The target is an isochorismatase-like domain-containing protein from Enterococcus.

Target sequence: MLKKMLLVLDGQTGVLDRGIHKKNQIISNINLLIDKFDTIQQPILFTRHTNKTSLVAETGSWELVSTIRCPETPIYFNKKRSNIFAEENFIELLKRLNIQTIYICGFVTNGCVQVACLESQSRGFETFLLEDAHSTFVKNAEKVIDSWNQKLAEAGIEVSKTHEAIEQLAND

Starting nanobody sequence: QLQLVESGGGLVQAGGSMRLSCAASRNIEDLNVGWHRQAPGKQRELVAKISSDRAFYADSVKGRFTISRDNTKNTVYLQMNSLKVEDTAVYYCAARKRGSPNAYWGQGTQVTVSS

All structures and binding outcomes here are computed, not measured.

The first design combines R98K and G99K in the binder's CDR3 loop (numbering is sequential along each chain). Computed for this pair: essentially unaltered binding to the target. Position 98 only grazes target E158 with either side chain. K99 keeps the glycine's backbone hydrogen bond to target E158, and adds packing against S160 and a salt bridge with E164. Nearby, binder P101 gains contact with target K4, while binder R96 leaves target F128. These changes bring no clear net benefit, so the starting nanobody remains the parent sequence.

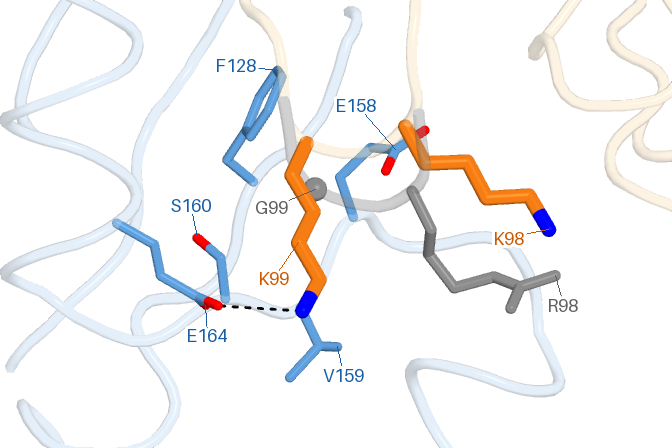
R98K and G99K near target E158, S160 and E164, with old side chains in gray, new ones in orange and target residues in blue. In every panel, a dashed line is a polar contact in that particular model; the discussion ignores those that don't recur across predictions.

The R96F variant shows greatly reduced predicted binding. In the parent sequence, this CDR3 arginine forms a salt bridge with target E126 and lies against F128. Phenylalanine offers a packing surface but no charge, and the variant cannot be placed reliably on the target. The missing charge pair is a likely cause.

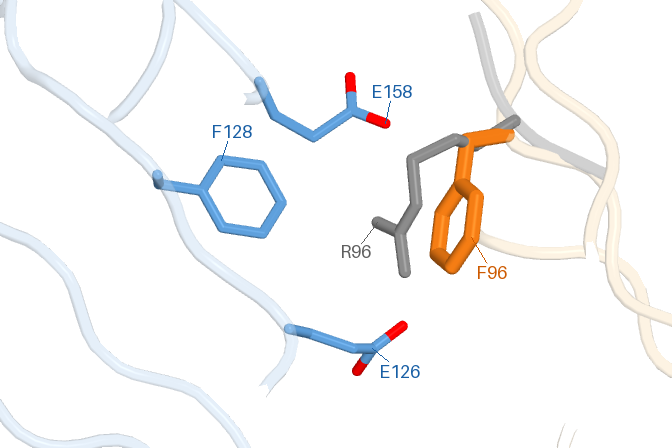
R96F laid onto the parent's pose, beside target E126, F128 and E158.

The I28T and G99K variant, modelled in complex with the target, is seemingly a stronger binder. Position 28, in CDR1, makes no lasting target contact before or after. K99 again reaches target S160 and E164, and binder P101 meets target K4. Binder R96 trades its packing on target F128 for a salt bridge with E158, while binder Q43 and N102 lose hydrogen bonds. Neither mutation is tested alone, and G99K brings no gain alongside R98K, so the credit cannot be assigned. Both I28T and G99K enter the parent sequence.

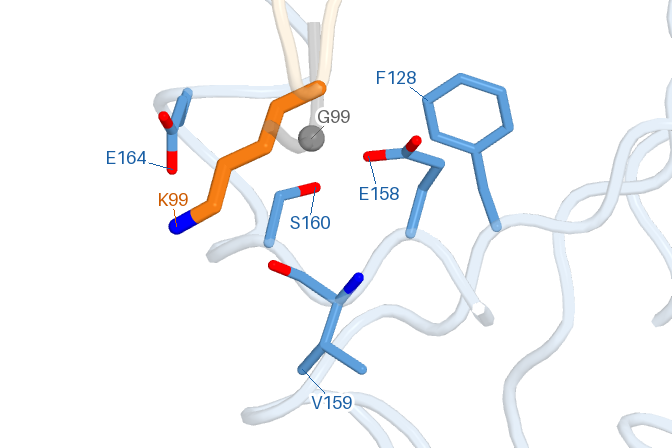
G99K with target F128, E158, S160 and E164.

Computed for N32H, in CDR1: weaker binding to the target. Histidine preserves the asparagine's hydrogen bond to target E158 and also packs against that residue, but binder K49 loses its salt bridge to the same glutamate. The larger ring may crowd a site that several binder residues share.

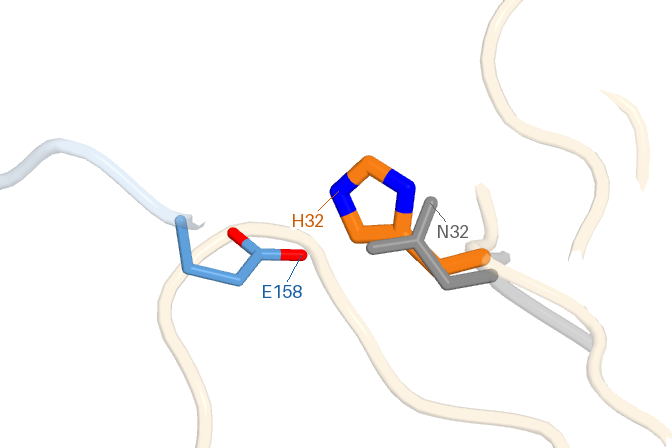
N32H beside target E158.

The K99G and P101D variant shows sharply reduced predicted binding. In the parent's CDR3, K99 pairs with target E164, and P101 rests against target K4, Q168 and L169. The variant has no dependable binding pose. Removing a positive charge and adding a negative one near target glutamates may be unfavorable, and both mutations could loosen the loop.

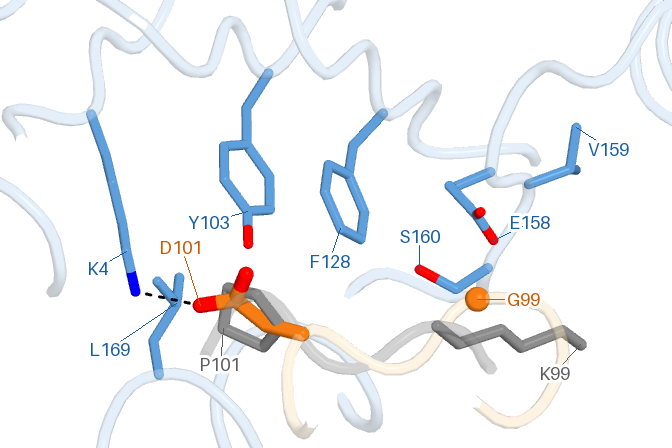
K99G and P101D among target K4, F128, E158, S160 and L169.

Modelled with the target, the K49Q variant is seemingly a far weaker binder. The parent's K49, in CDR2, packs against target G156, donates a hydrogen bond to its backbone and forms a salt bridge with E158. No convincing complex emerges with glutamine. It can still donate hydrogen bonds, so lysine's reach or charge probably matters here.

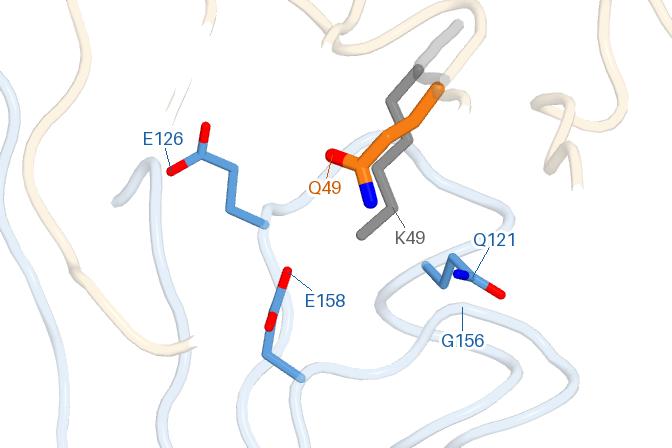
K49Q near target Q121, E126, G156 and E158.

Computed for R96Y: much weaker binding to the target. The parent's arginine now bridges target E126 and E158, whereas the tyrosine variant's placement is uncertain. Together with R96F, this suggests that an aromatic ring, even one bearing a hydroxyl, cannot replace a positive charge at this acidic patch.

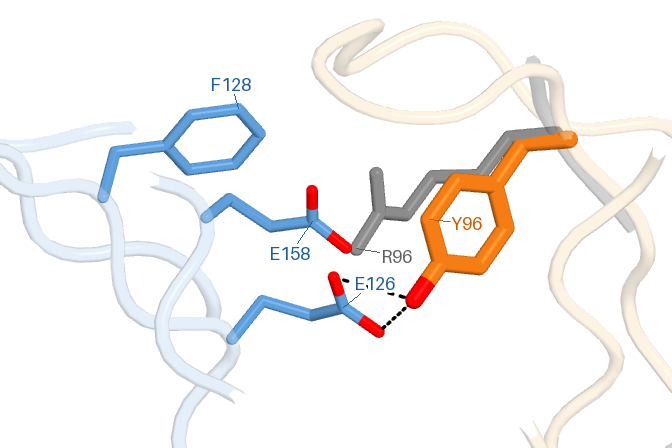
R96Y with target E126, F128 and E158.

The P101G and N102P variant shows reduced binding in the prediction. Binder P101 packs against target K4, Q168 and L169, but glycine only brushes Q168; position 102 makes marginal contact either way. Binder R96 and S100 gain some packing, yet K99 loses its hold on target E158, S160 and E164. Shifting the proline by one position appears to rearrange CDR3 beyond the mutated residues.

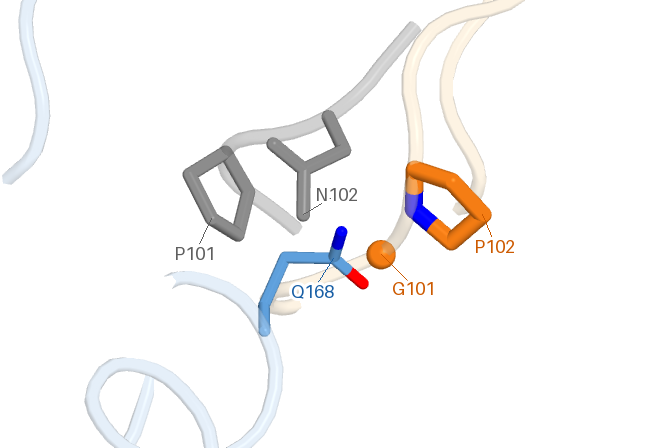
P101G and N102P near target Q168, with the parent binder laid onto the new pose.

The R54H variant, modelled in the complex, is seemingly a weaker binder. R54 extends from CDR2 to lie against target E154 and hydrogen-bond to its backbone. Histidine makes no persistent contact, probably because it is too short. The hydrogen bond from binder S100 to target Q168 also disappears.

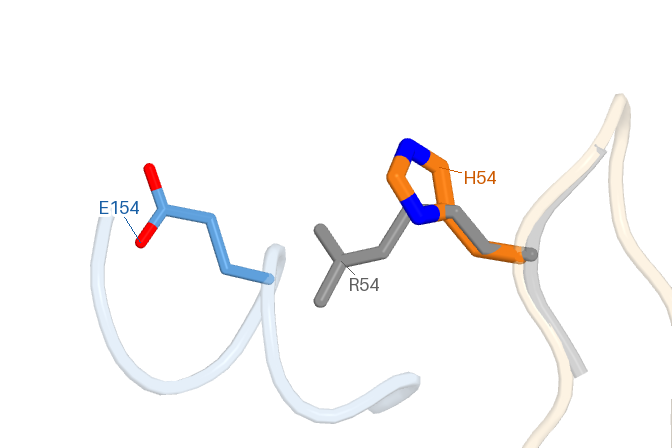
R54H beside target E154.

Computed for F56W, also in CDR2: far weaker binding. Phenylalanine sits on target A155 and G156, where the lack of bulky side chains lets a ring approach the backbone. Tryptophan lies against target Q121 instead. Binder D59 exchanges its backbone-to-backbone hydrogen bond with target S122 for another hydrogen bond to that residue, and binder R96 loses its salt bridge and packing with target E158. The bigger ring apparently fits poorly and disturbs its surroundings.

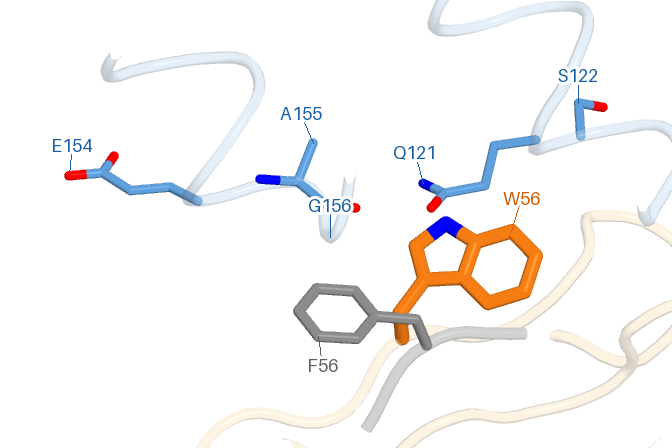
F56W with target Q121, S122, A155 and G156.

The F56L and A58V variant shows greatly reduced predicted binding. Leucine removes the flat ring that covers target A155 and G156, while valine adds bulk where binder A58 just skims target S122 and G124. Either could be responsible, and there is no reliable pose to distinguish them. The parent sequence still carries only I28T and G99K.

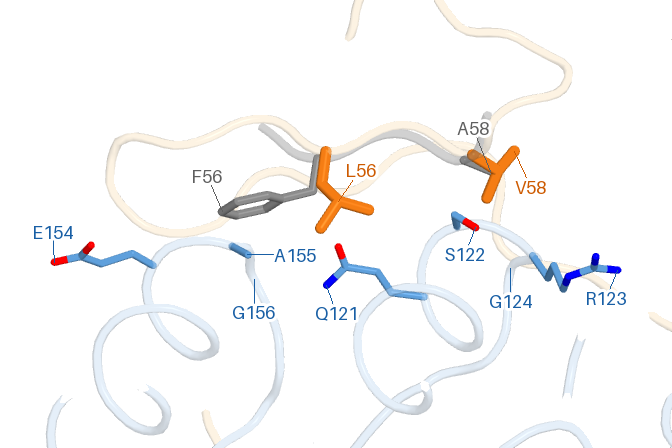
F56L and A58V near target S122, G124, A155 and G156.

The S100N variant, modelled with the target, is seemingly a stronger binder. Like serine, asparagine at this CDR3 position hydrogen-bonds to Q168 on a target helix, but it also packs against that residue. Neighboring binder P101 gains contact with target F128. The slightly longer polar side chain probably fills the space better, and S100N joins the parent sequence.

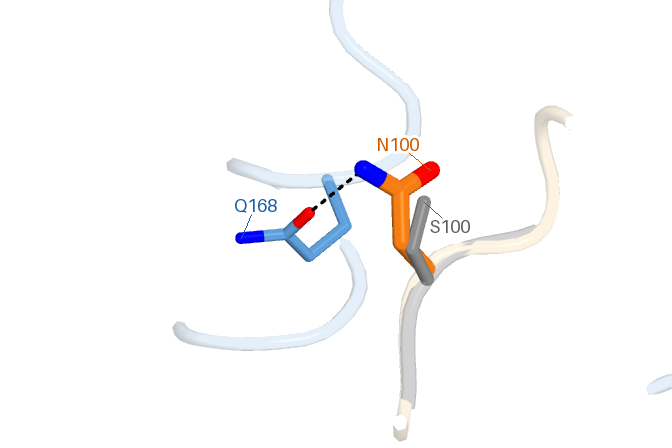
S100N beside target Q168.

Computed for N32V: much tighter binding to the target. Valine gives up the hydrogen bond to target E158 and scarcely contacts it. Elsewhere, the binder's framework engages target Q100, through a hydrogen bond from H36 and packing by W105. The local contacts do not explain so large a gain. Since histidine keeps the hydrogen bond and fares worse, one inference is that a compact, nonpolar residue here lets the binder seat better. N32V is carried forward.

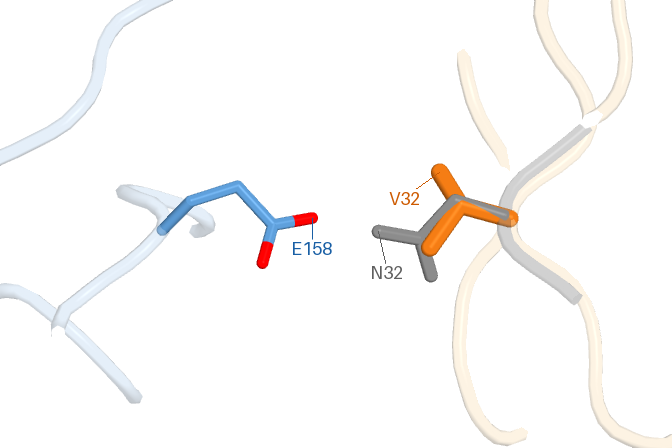
N32V beside target E158.

The K99N and P101Q variant shows greatly reduced predicted binding. N99 retains contact with target E158 and S160 and adds a hydrogen bond to the backbone of V159, but loses the E164 salt bridge. Q101 gains a hydrogen bond to target K4 and keeps the packing on K4, Y103 and F128, though not on Q168. Binder K49 and F56 gain contacts, while W105 leaves target Q100. The new interactions may not repay the loss of lysine's charge, proline's rigidity or both.

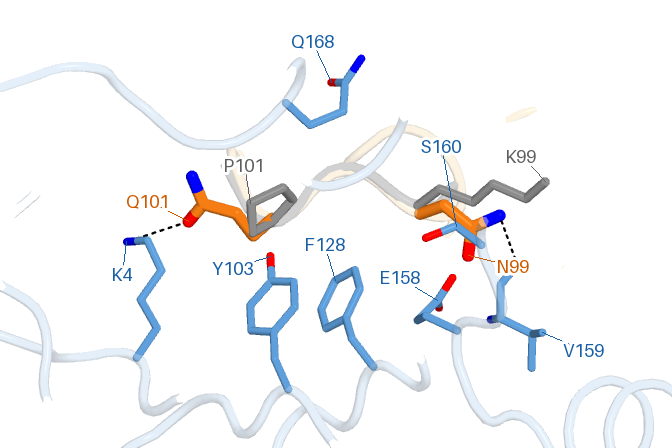
K99N and P101Q among target K4, Y103, F128, E158, V159 and Q168.

The F56Q and R96Y variant, modelled with the target, is seemingly a far weaker binder. It lacks both the ring that covers target A155 and G156 and the charge that pairs with target E126 and E158, and it finds no well-defined pose. R96Y alone is already very damaging in an earlier parent sequence, so this says little about F56Q itself.

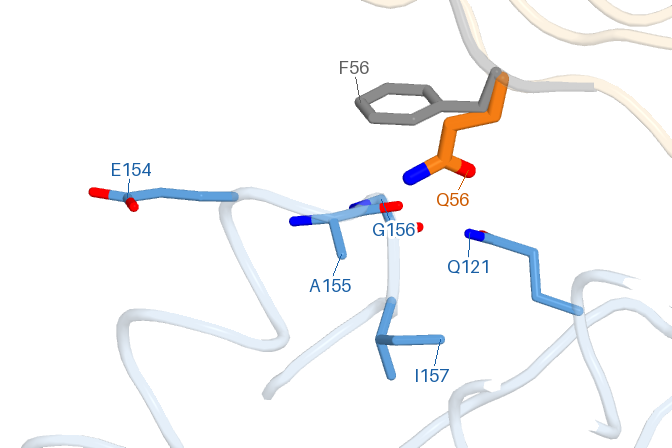
F56Q, with the variant laid onto the parent's pose, near target Q121, E154, A155 and G156.

The best design overall carries I28T, N32V, G99K and S100N, and is predicted to bind far better than the starting nanobody, with a confidently modelled interface.

Final sequence: QLQLVESGGGLVQAGGSMRLSCAASRNTEDLVVGWHRQAPGKQRELVAKISSDRAFYADSVKGRFTISRDNTKNTVYLQMNSLKVEDTAVYYCAARKRKNPNAYWGQGTQVTVSS

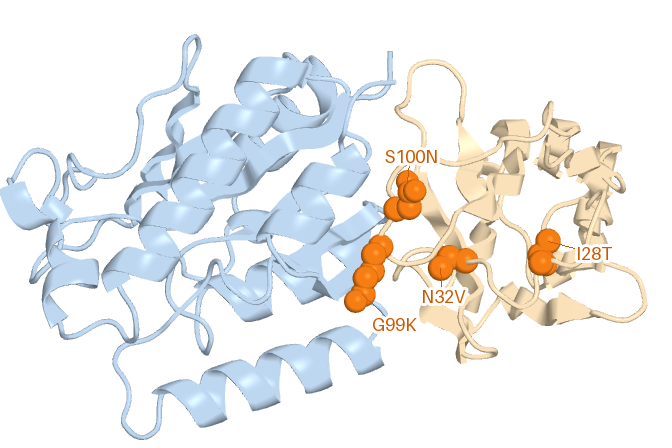
The final complex, with the target in pale blue, the binder in pale orange and the side chains of I28T, N32V, G99K and S100N as orange spheres.

Against this target, the predictions favor long, positively charged binder side chains facing glutamates and backbone carbonyls: R96 at target E126 and E158, K49 at G156, and R54 at E154. Binder K99, paired with target E164, fits this pattern, though it is never changed alone. They also favor close shape matching, with binder F56 over target A155 and G156, N100 against target Q168, and P101 against target K4, Y103, F128 and Q168. At binder position 32, compact valine is preferred to hydrogen-bonding asparagine or histidine. Backbone hydrogen bonds from binder L46 and D59 to target G124 and S122, and framework contacts with target Q100, support the modelled interface.

The predictions disfavor aromatic residues at binder position 96, shorter side chains at 49 and 54, and a larger ring at 56. They also disfavor the paired CDR3 mutations that remove P101, even when the replacements form new hydrogen bonds.